# Side-chain swaps in an antibody Fv against ribosomal protein L38E

The starting design was an antibody Fv modelled against L38E, a large ribosomal subunit protein from Thermoproteaceae.

Target sequence: MPKEIFLVELWKKYGEKAQVVRVKRYEDFVKLKARLSGYLYTIRVPPDKAEQLISELKAKNVKVEEV

Starting design: VH: QVQLQQSGPRLVRPSQTLSLTCAISGDSVGKDGAKWSWIRQSPSRGLEWLGRTYYRSRWNNDYAVSVKSRITVNPDTSRNQFTLQLNSVTPEDTALYYCAREYTTGDILYPAYWGQGTLVTVSS VL: QSALTQPASVSGSPGQSITISCTGTSSDILIIKYITWYQQHPDKAPKVLLYYVTNRASGVSSRFSGSKSGNTASLTISGLQAEDQADYHCSSVAGYMIIVFGGGTKLTVL

A model of the two together, with the target as the first chain:
Amino acid sequence: MPKEIFLVELWKKYGEKAQVVRVKRYEDFVKLKARLSGYLYTIRVPPDKAEQLISELKAKNVKVEEV
Amino acid sequence: QVQLQQSGPRLVRPSQTLSLTCAISGDSVGKDGAKWSWIRQSPSRGLEWLGRTYYRSRWNNDYAVSVKSRITVNPDTSRNQFTLQLNSVTPEDTALYYCAREYTTGDILYPAYWGQGTLVTVSS
Amino acid sequence: QSALTQPASVSGSPGQSITISCTGTSSDILIIKYITWYQQHPDKAPKVLLYYVTNRASGVSSRFSGSKSGNTASLTISGLQAEDQADYHCSSVAGYMIIVFGGGTKLTVL
Repeated sequence: MPKEIFLVELWKKYGEKAQVVRVKRYEDFVKLKARLSGYLYTIRVPPDKAEQLISELKAKNVKVEEV
Repeated sequence: QVQLQQSGPRLVRPSQTLSLTCAISGDSVGKDGAKWSWIRQSPSRGLEWLGRTYYRSRWNNDYAVSVKSRITVNPDTSRNQFTLQLNSVTPEDTALYYCAREYTTGDILYPAYWGQGTLVTVSS
Repeated sequence: QSALTQPASVSGSPGQSITISCTGTSSDILIIKYITWYQQHPDKAPKVLLYYVTNRASGVSSRFSGSKSGNTASLTISGLQAEDQADYHCSSVAGYMIIVFGGGTKLTVL
């Protein structure tokens, strides 16, 4: 079962260690999904915050896939 | 806005179930992402966050490890309230119980709006 | 034991500045960035003073300020006044969205 996180810094602890982060864009928000340790950790963020997070993840060599 | 109203003091015997209710005005318990929690305070333990309920796609709960096996927090959308149920109480559960609305806008999470508290005494 | 450690008591004289610490203990899951400070007068619910370490809640005097260094957050009260005599609590986030409180600090104004 997916685990939704509402705090950016908490989600980043999982996102930075994820095997892959998948990005799904909706009309008003972006959902980022990090797969780690048999769980799927998700966060919903505004589009501008999503771009910041995606850039940070790529800088740390995390695989990011658009869905 | 948001106001939280709790009922008066409770006396509960050991091994029984504590049930508390928190009525909400100025917001809906089912508002998307809004988080409703219970926190207790005692001289020996200070403030102790117990758990929350919130709606996001479905009803969700998070509980403190120390009470996870005994606690349930439930919404009641028809009465616009939420409840605490704590099973198998002992004198260690004696405390002032607060309900709270957590502030979660942006990258923030803390109990912002508090009820006035309900004194619960667990005694035989 | 609390994951956040506060001194049990602090004291100061009117007009002085005092600082109350809140230190995360041996946990890599406690996020200092989410420290919130509360003031609690007798027989009243806690009232938020600061959130996100440094941000003052609406209506809170600029005499209250916050900072952090390492795993310790600090609340500073400048120009101490008699009505500042109260209990002060910190909270943060740990584990999966769990809120934890420090043990509380009783401030006495001499």

All structures and binding outcomes here are predictions, with no experimental measurements behind them. Numbering runs sequentially along each chain rather than by an antibody scheme, and binder residues are marked VH or VL.

The Fv sat over the target's N-terminal loop and the helix following it. VH Lys35, Tyr54 and Arg56 gathered around target Phe6, while VH Leu109 and VL Tyr34, Val93 and Met97 met target Leu7. Salt bridges joined VH Arg56 to target Glu4 and VL Lys33 to target Glu9. Each mutant was built from and compared with the baseline, the best design up to that point.

## VL p.Tyr96Arg

With VL p.Tyr96Arg, predicted affinity decreased relative to the baseline. This CDR-L3 tyrosine had lain against target Lys3, Glu4 and Ile5, hydrogen-bonding to the Glu4 backbone. The mutant could not be placed reliably, but losing the ring and bringing positive charge near target Lys3 were plausible costs.

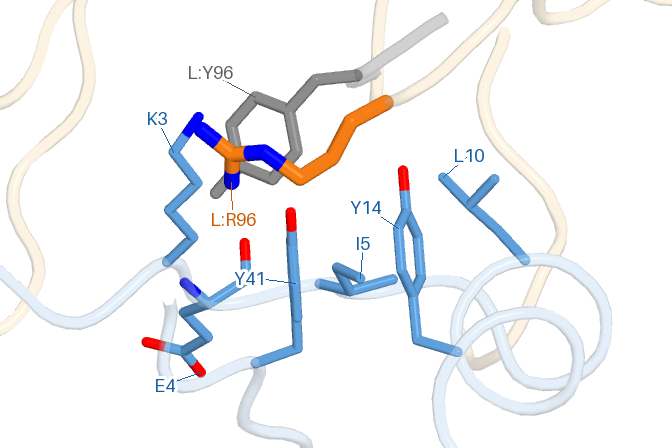
VL p.Tyr96Arg laid onto the earlier pose near target Lys3, Glu4 and Ile5, with the old side chain gray, the new one orange and target residues blue. These views use one predicted model apiece and draw its polar contacts as dashes; the text follows the consensus of the predictions, so the two can differ.

## VH p.Arg56Thr

All told, VH p.Arg56Thr was predicted to bind more weakly. The CDR-H2 arginine had touched target Phe6 and paired with target Glu4, although it lay near the like-charged target Arg44. The mutant's position was uncertain; short, beta-branched threonine may have reached this surface poorly.

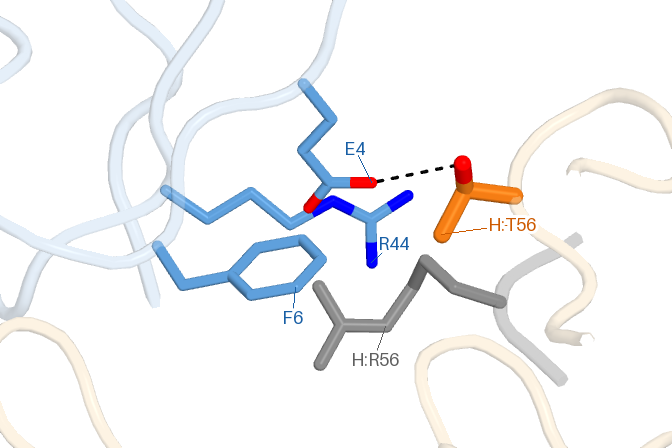
VH p.Arg56Thr beside target Glu4, Phe6 and Arg44.

## VH p.Tyr54Ala

For VH p.Tyr54Ala, the predicted outcome was a large loss of affinity. The CDR-H2 tyrosine had rested against target Phe6, and no dependable complex emerged without it. Alanine's methyl group probably left much of the target's ring uncovered.

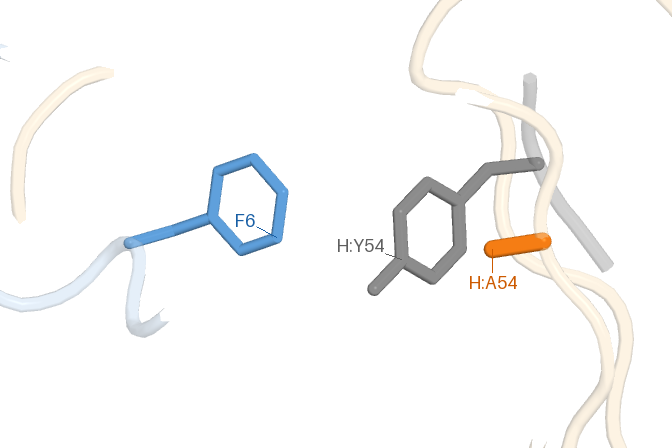
VH p.Tyr54Ala beside target Phe6.

## VL p.Tyr34Thr

With VL p.Tyr34Thr, modelled binding deteriorated versus the baseline. This CDR-L1 tyrosine had contacted target Leu7 and Glu9 and hydrogen-bonded to the backbone of target Val8 and Glu9. Threonine also carries a hydroxyl, but presumably could not extend it as far, though no reliable structure confirmed this.

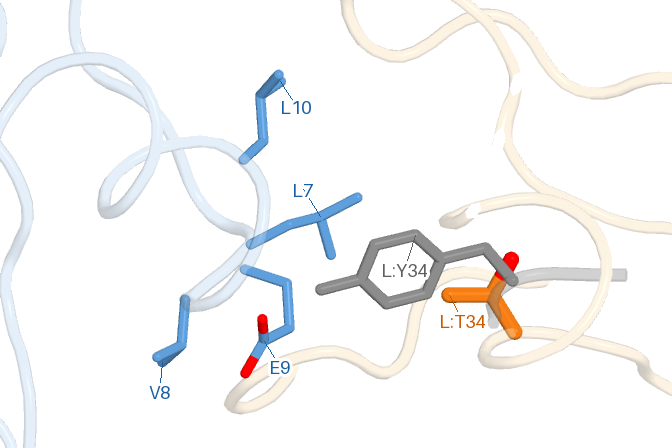
VL p.Tyr34Thr with target Leu7, Val8, Glu9 and Leu10.

## VH p.Arg56Glu

In the VH p.Arg56Glu mutant, predicted affinity decreased sharply. The swap put a negative charge where arginine had paired with target Glu4. Repulsion could explain why it fared worse than threonine, although its binding geometry remained unresolved.

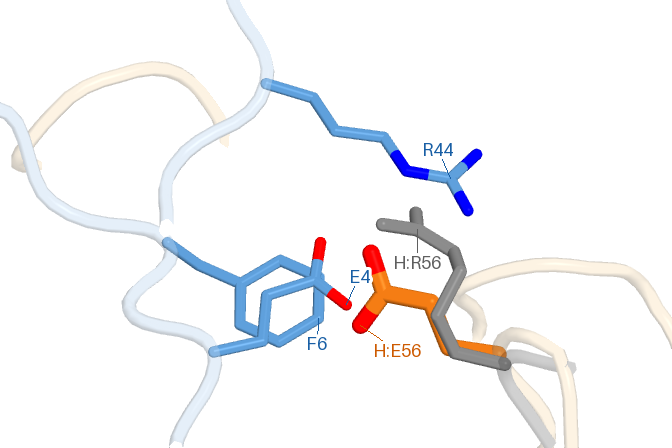
VH p.Arg56Glu laid onto the earlier pose, with target Glu4, Phe6 and Arg44.

## VH p.Gly106Pro / VL p.Asp28Thr / VL p.Tyr96Arg

Taken together, these swaps were predicted to make the Fv bind far more weakly. VH Gly106 had grazed target Phe6, and the VL Asp28 backbone had hydrogen-bonded to target Lys13. The VL Tyr96 swap had already been unfavorable alone. With no trustworthy pose, the other swaps' effects could not be separated, and the starting design remained the baseline.

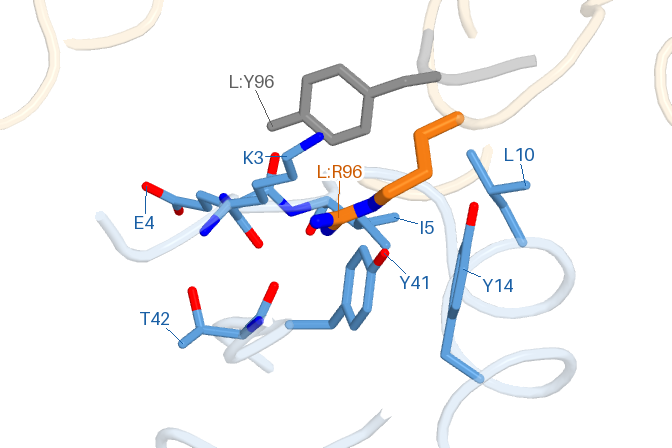
VL p.Tyr96Arg in the triple mutant, laid onto the earlier pose near target Lys3, Glu4, Ile5 and Tyr41.

## VH p.Gly106Leu

For VH p.Gly106Leu, the prediction was a gain of affinity. Where glycine had only brushed target Phe6, this CDR-H3 leucine nestled against target Val8 and Val45 and formed a backbone-to-backbone hydrogen bond with Val8. VH Thr104 also reached target Phe6.

In exchange, VH Asp107 lost its hold on target Val8, and VL Asp28 its bond to target Lys13. Burying the hydrophobic valines probably outweighed those losses. This mutant became the baseline.

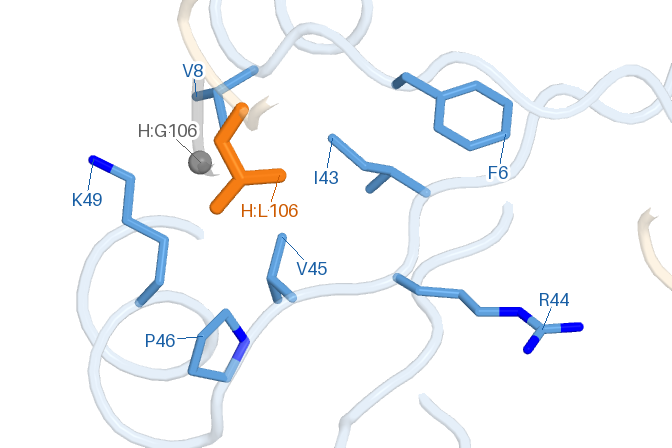
VH p.Gly106Leu with target Phe6, Val8, Val45 and their neighbors.

## VL p.Gly95Asp

With VL p.Gly95Asp, computed binding improved over the baseline. The CDR-L3 glycine had scarcely reached target Leu10 and Tyr14. Aspartate formed a salt bridge with target Lys13 and a hydrogen bond with target Tyr14, suggesting that a carboxylate suited this face of the helix.

Elsewhere, VH Arg52 and Leu109 met target Phe6 as VH Arg56 left it, framework VH Asp62 paired with target Lys3, and VL Tyr96 released target Glu4. The swap was carried forward alongside VH Leu106.

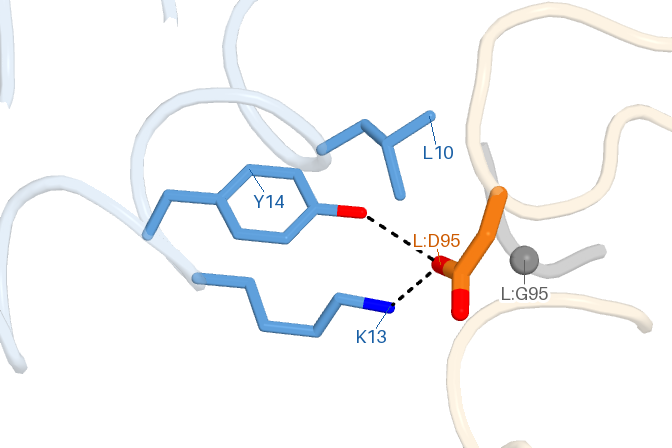
VL p.Gly95Asp with target Leu10, Lys13 and Tyr14.

## VH p.Arg52Phe

With VH p.Arg52Phe, expected affinity fell relative to the baseline. Arginine had leaned on target Phe6, whereas phenylalanine found no lasting contact, so an aromatic ring did not guarantee stacking. VH Leu109 also lost target Phe6, and VH Ser57 lost a hydrogen bond to target Arg44. New contacts from VH Arg56 to target Phe6 and VL Tyr96 to target Tyr41 apparently did not compensate.

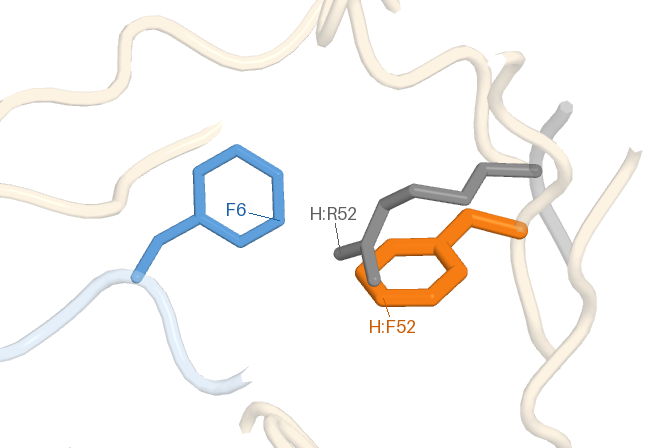
VH p.Arg52Phe with target Phe6.

## VH p.Tyr54Leu / VH p.Asn61Glu / VL p.Met97His

Overall, this mutant was predicted to bind more weakly. VH Leu54 still touched target Phe6, while VH Glu61 made no stable contact where asparagine had skimmed target Lys3. VL His97 kept target Ile5 and Phe6, traded Leu10 for Leu7, and hydrogen-bonded to the Phe6 backbone. Meanwhile, VH Arg52 left target Phe6, and VH Arg56 and Ser57 lost contacts with target Arg44. A loosened CDR-H2 may explain the result, but no single swap could be blamed.

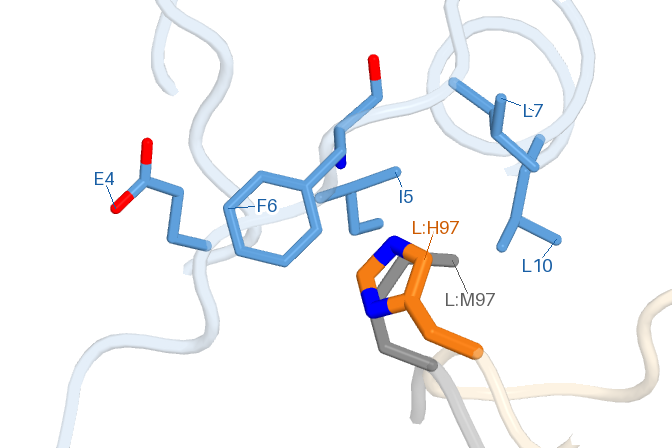
VL p.Met97His with target Glu4, Ile5, Phe6, Leu7 and Leu10.

## VH p.Arg56Asn

For VH p.Arg56Asn, the predicted outcome was essentially no change in affinity. Asparagine gave up the salt bridge but hydrogen-bonded to target Glu4 and Arg44, and VH Tyr54 gained contact with target Glu4. Relief of repulsion from target Arg44 may have balanced the lost pairing. The baseline kept arginine.

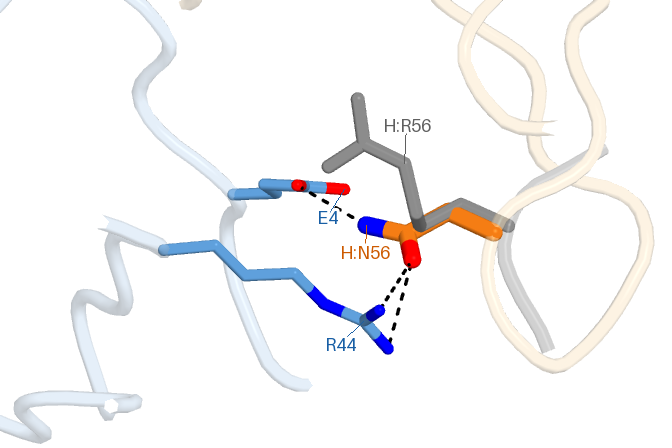
VH p.Arg56Asn with target Glu4 and Arg44.

## VH p.Thr105Pro

With VH p.Thr105Pro, modelled binding deteriorated. Threonine had only skimmed target Phe6 and Leu7, and proline made no persistent contact. VH Arg52 and Thr104 lost target Phe6, and VH Ser57 lost target Arg44, while VH Arg56, Arg58 and Leu106 picked up target Phe6, Pro2 and Pro46, respectively. The cost was probably indirect, through the shape of CDR-H3.

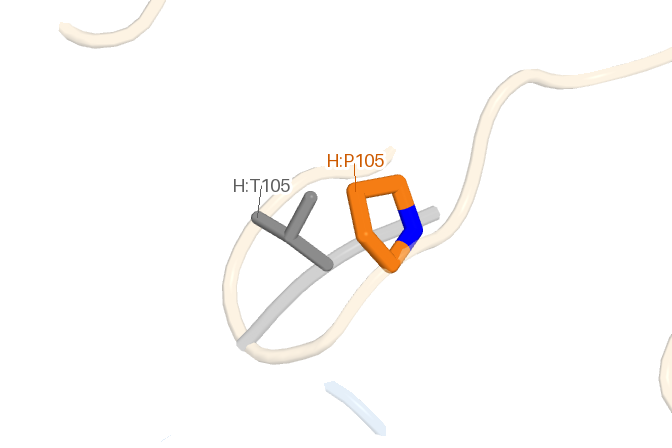
VH p.Thr105Pro, with no target residue near enough to draw.

## VH p.Arg56Leu

With VH p.Arg56Leu, predicted affinity roughly matched the baseline, which stayed in place. Leucine lay against target Glu4 and Arg44 with neither charge attraction nor repulsion. Like asparagine, it suggested that the salt bridge was dispensable in this background. Threonine and glutamate had been tried on the starting design, so they were not strictly comparable.

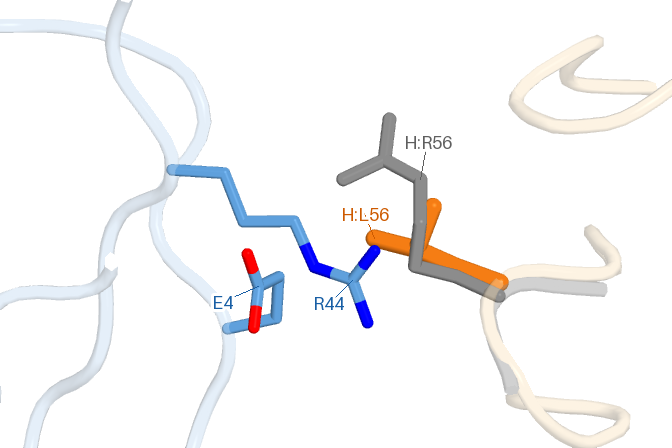
VH p.Arg56Leu with target Glu4 and Arg44.

## VH p.Arg56Asn / VH p.Leu109Met / VL p.Asp95Ile

All told, this combination was expected to bind far more weakly. VH Asn56 hydrogen-bonded to target Glu4, but VH Met109 hardly reached target Phe6 and Leu7, where leucine had fitted closely. VL Ile95 lost the polar bonds to target Lys13 and Tyr14. VH Arg52 and Tyr54 also left target Phe6, although VH Arg58 and Asp107 gained bonds to the target backbone. Because the asparagine swap had been neutral alone, suspicion fell on the other swaps or on the combination.

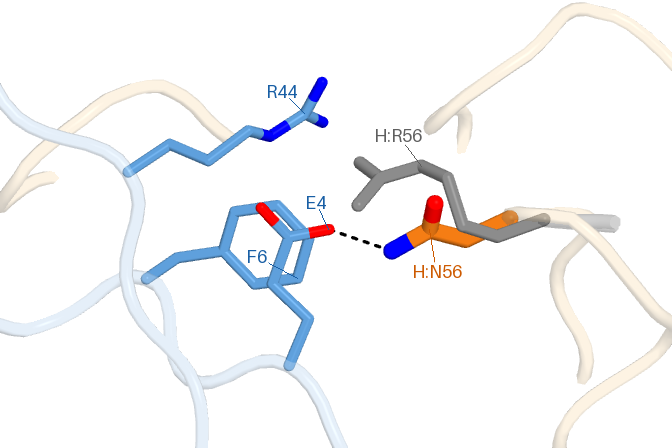
VH p.Arg56Asn with target Glu4, Phe6 and Arg44, with the old binder laid onto the new pose.

## VH p.Thr105Ile

For VH p.Thr105Ile, the prediction was a loss of affinity. Isoleucine merely grazed target Phe6, so its own contacts explained little. As with proline, contacts shifted elsewhere: VH Leu106 gained target Pro46, but VH Arg52 lost target Phe6 and VH Ser57 lost target Arg44. Threonine's small, polar side chain may have supported a loop arrangement that neither replacement preserved.

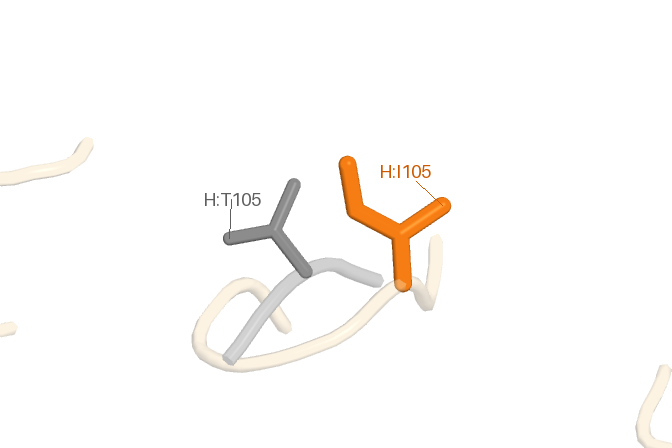
VH p.Thr105Ile, with no target residue within drawing range.

## VH p.Thr105Val / VL p.Val93Lys / VL p.Asp95Trp

With these swaps, computed binding deteriorated greatly versus the baseline. No convincing complex emerged, and any of them could have contributed. VH Val105 lacked threonine's hydroxyl, VL Lys93 placed a charge where valine had met target Leu7, and bulky VL Trp95 removed the partner of target Lys13 and Tyr14.

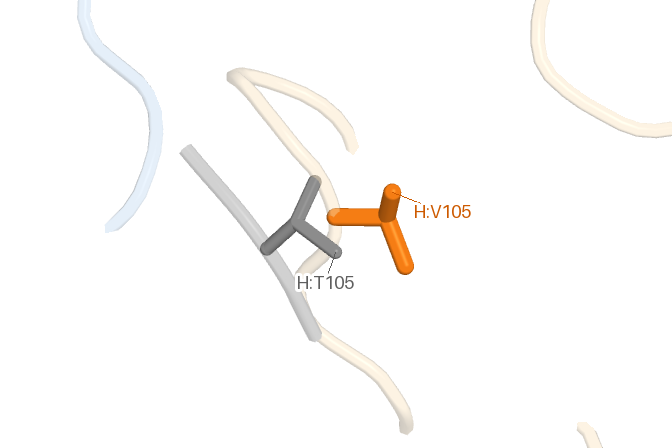
VH p.Thr105Val laid onto the earlier pose, with no target residue close enough to show.

## VH p.Ser57Asp / VH p.Leu106Ile / VL p.Met97Asn

In this mutant, predicted affinity increased relative to the baseline. VH Asp57 replaced serine's hydrogen bond to target Arg44 with salt bridges to target Lys31 and Arg44. VH Ile106 kept leucine's contacts and extended them to target Pro46 and Lys49. VL Asn97 gave up target Ile5 and Leu10, stayed against Phe6, and hydrogen-bonded to the backbone of target Glu4 and Phe6. VL Tyr96 also gained a hydrogen bond to target Tyr41.

Charge pairing, broader packing and an amide matched to exposed backbone could each have helped, but none was tested alone. All three swaps were kept.

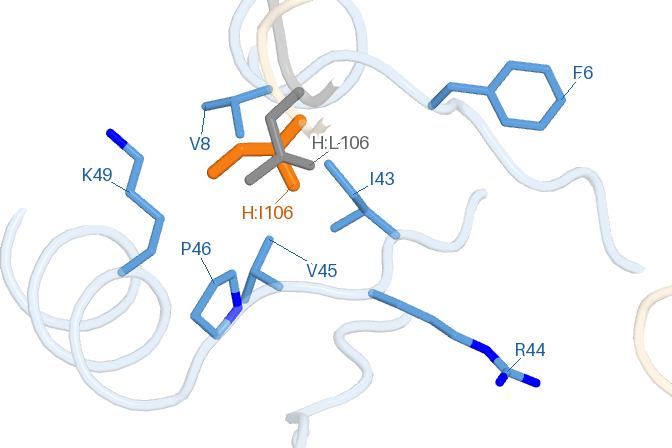
VH p.Leu106Ile with target Val8, Val45, Pro46, Lys49 and their neighbors.

## The resulting design and what the target favors

The best design carried VH p.Ser57Asp / VH p.Gly106Ile / VL p.Gly95Asp / VL p.Met97Asn. It was predicted to bind far better than the start, with a confidently modelled interface.

Final design: VH: QVQLQQSGPRLVRPSQTLSLTCAISGDSVGKDGAKWSWIRQSPSRGLEWLGRTYYRDRWNNDYAVSVKSRITVNPDTSRNQFTLQLNSVTPEDTALYYCAREYTTIDILYPAYWGQGTLVTVSS VL: QSALTQPASVSGSPGQSITISCTGTSSDILIIKYITWYQQHPDKAPKVLLYYVTNRASGVSSRFSGSKSGNTASLTISGLQAEDQADYHCSSVADYNIIVFGGGTKLTVL

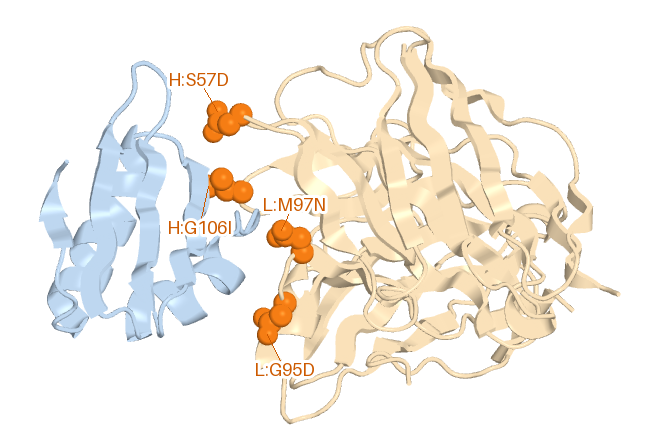
The whole final complex, with the target pale blue, the binder pale orange and side chains that differ from the start as orange spheres.

The predictions favored a binder that enclosed target Phe6 and Leu7, using VH Lys35, Arg52, Tyr54 and Leu109 together with VL Tyr34 and Val93. They also favored a branched hydrophobic residue at VH 106 against target Val8 and Val45, and tyrosine at VL 96 beside target Lys3 and Tyr41. Around this core, charges were paired: VL Asp95 with target Lys13, VL Lys33 with target Glu9, and VH Asp62 with target Lys3. Aspartate at VH 57, facing target Lys31 and Arg44, and a backbone-binding asparagine at VL 97 were supported only as part of a combination.

VH 56 accepted arginine, asparagine or leucine, while threonine and especially glutamate fared poorly near target Glu4. The predictions also argued against shrinking VH Tyr54 or VL Tyr34, putting arginine at VL 96 or phenylalanine at VH 52, and replacing VH Thr105 with proline or isoleucine, even though that threonine hardly touched the target.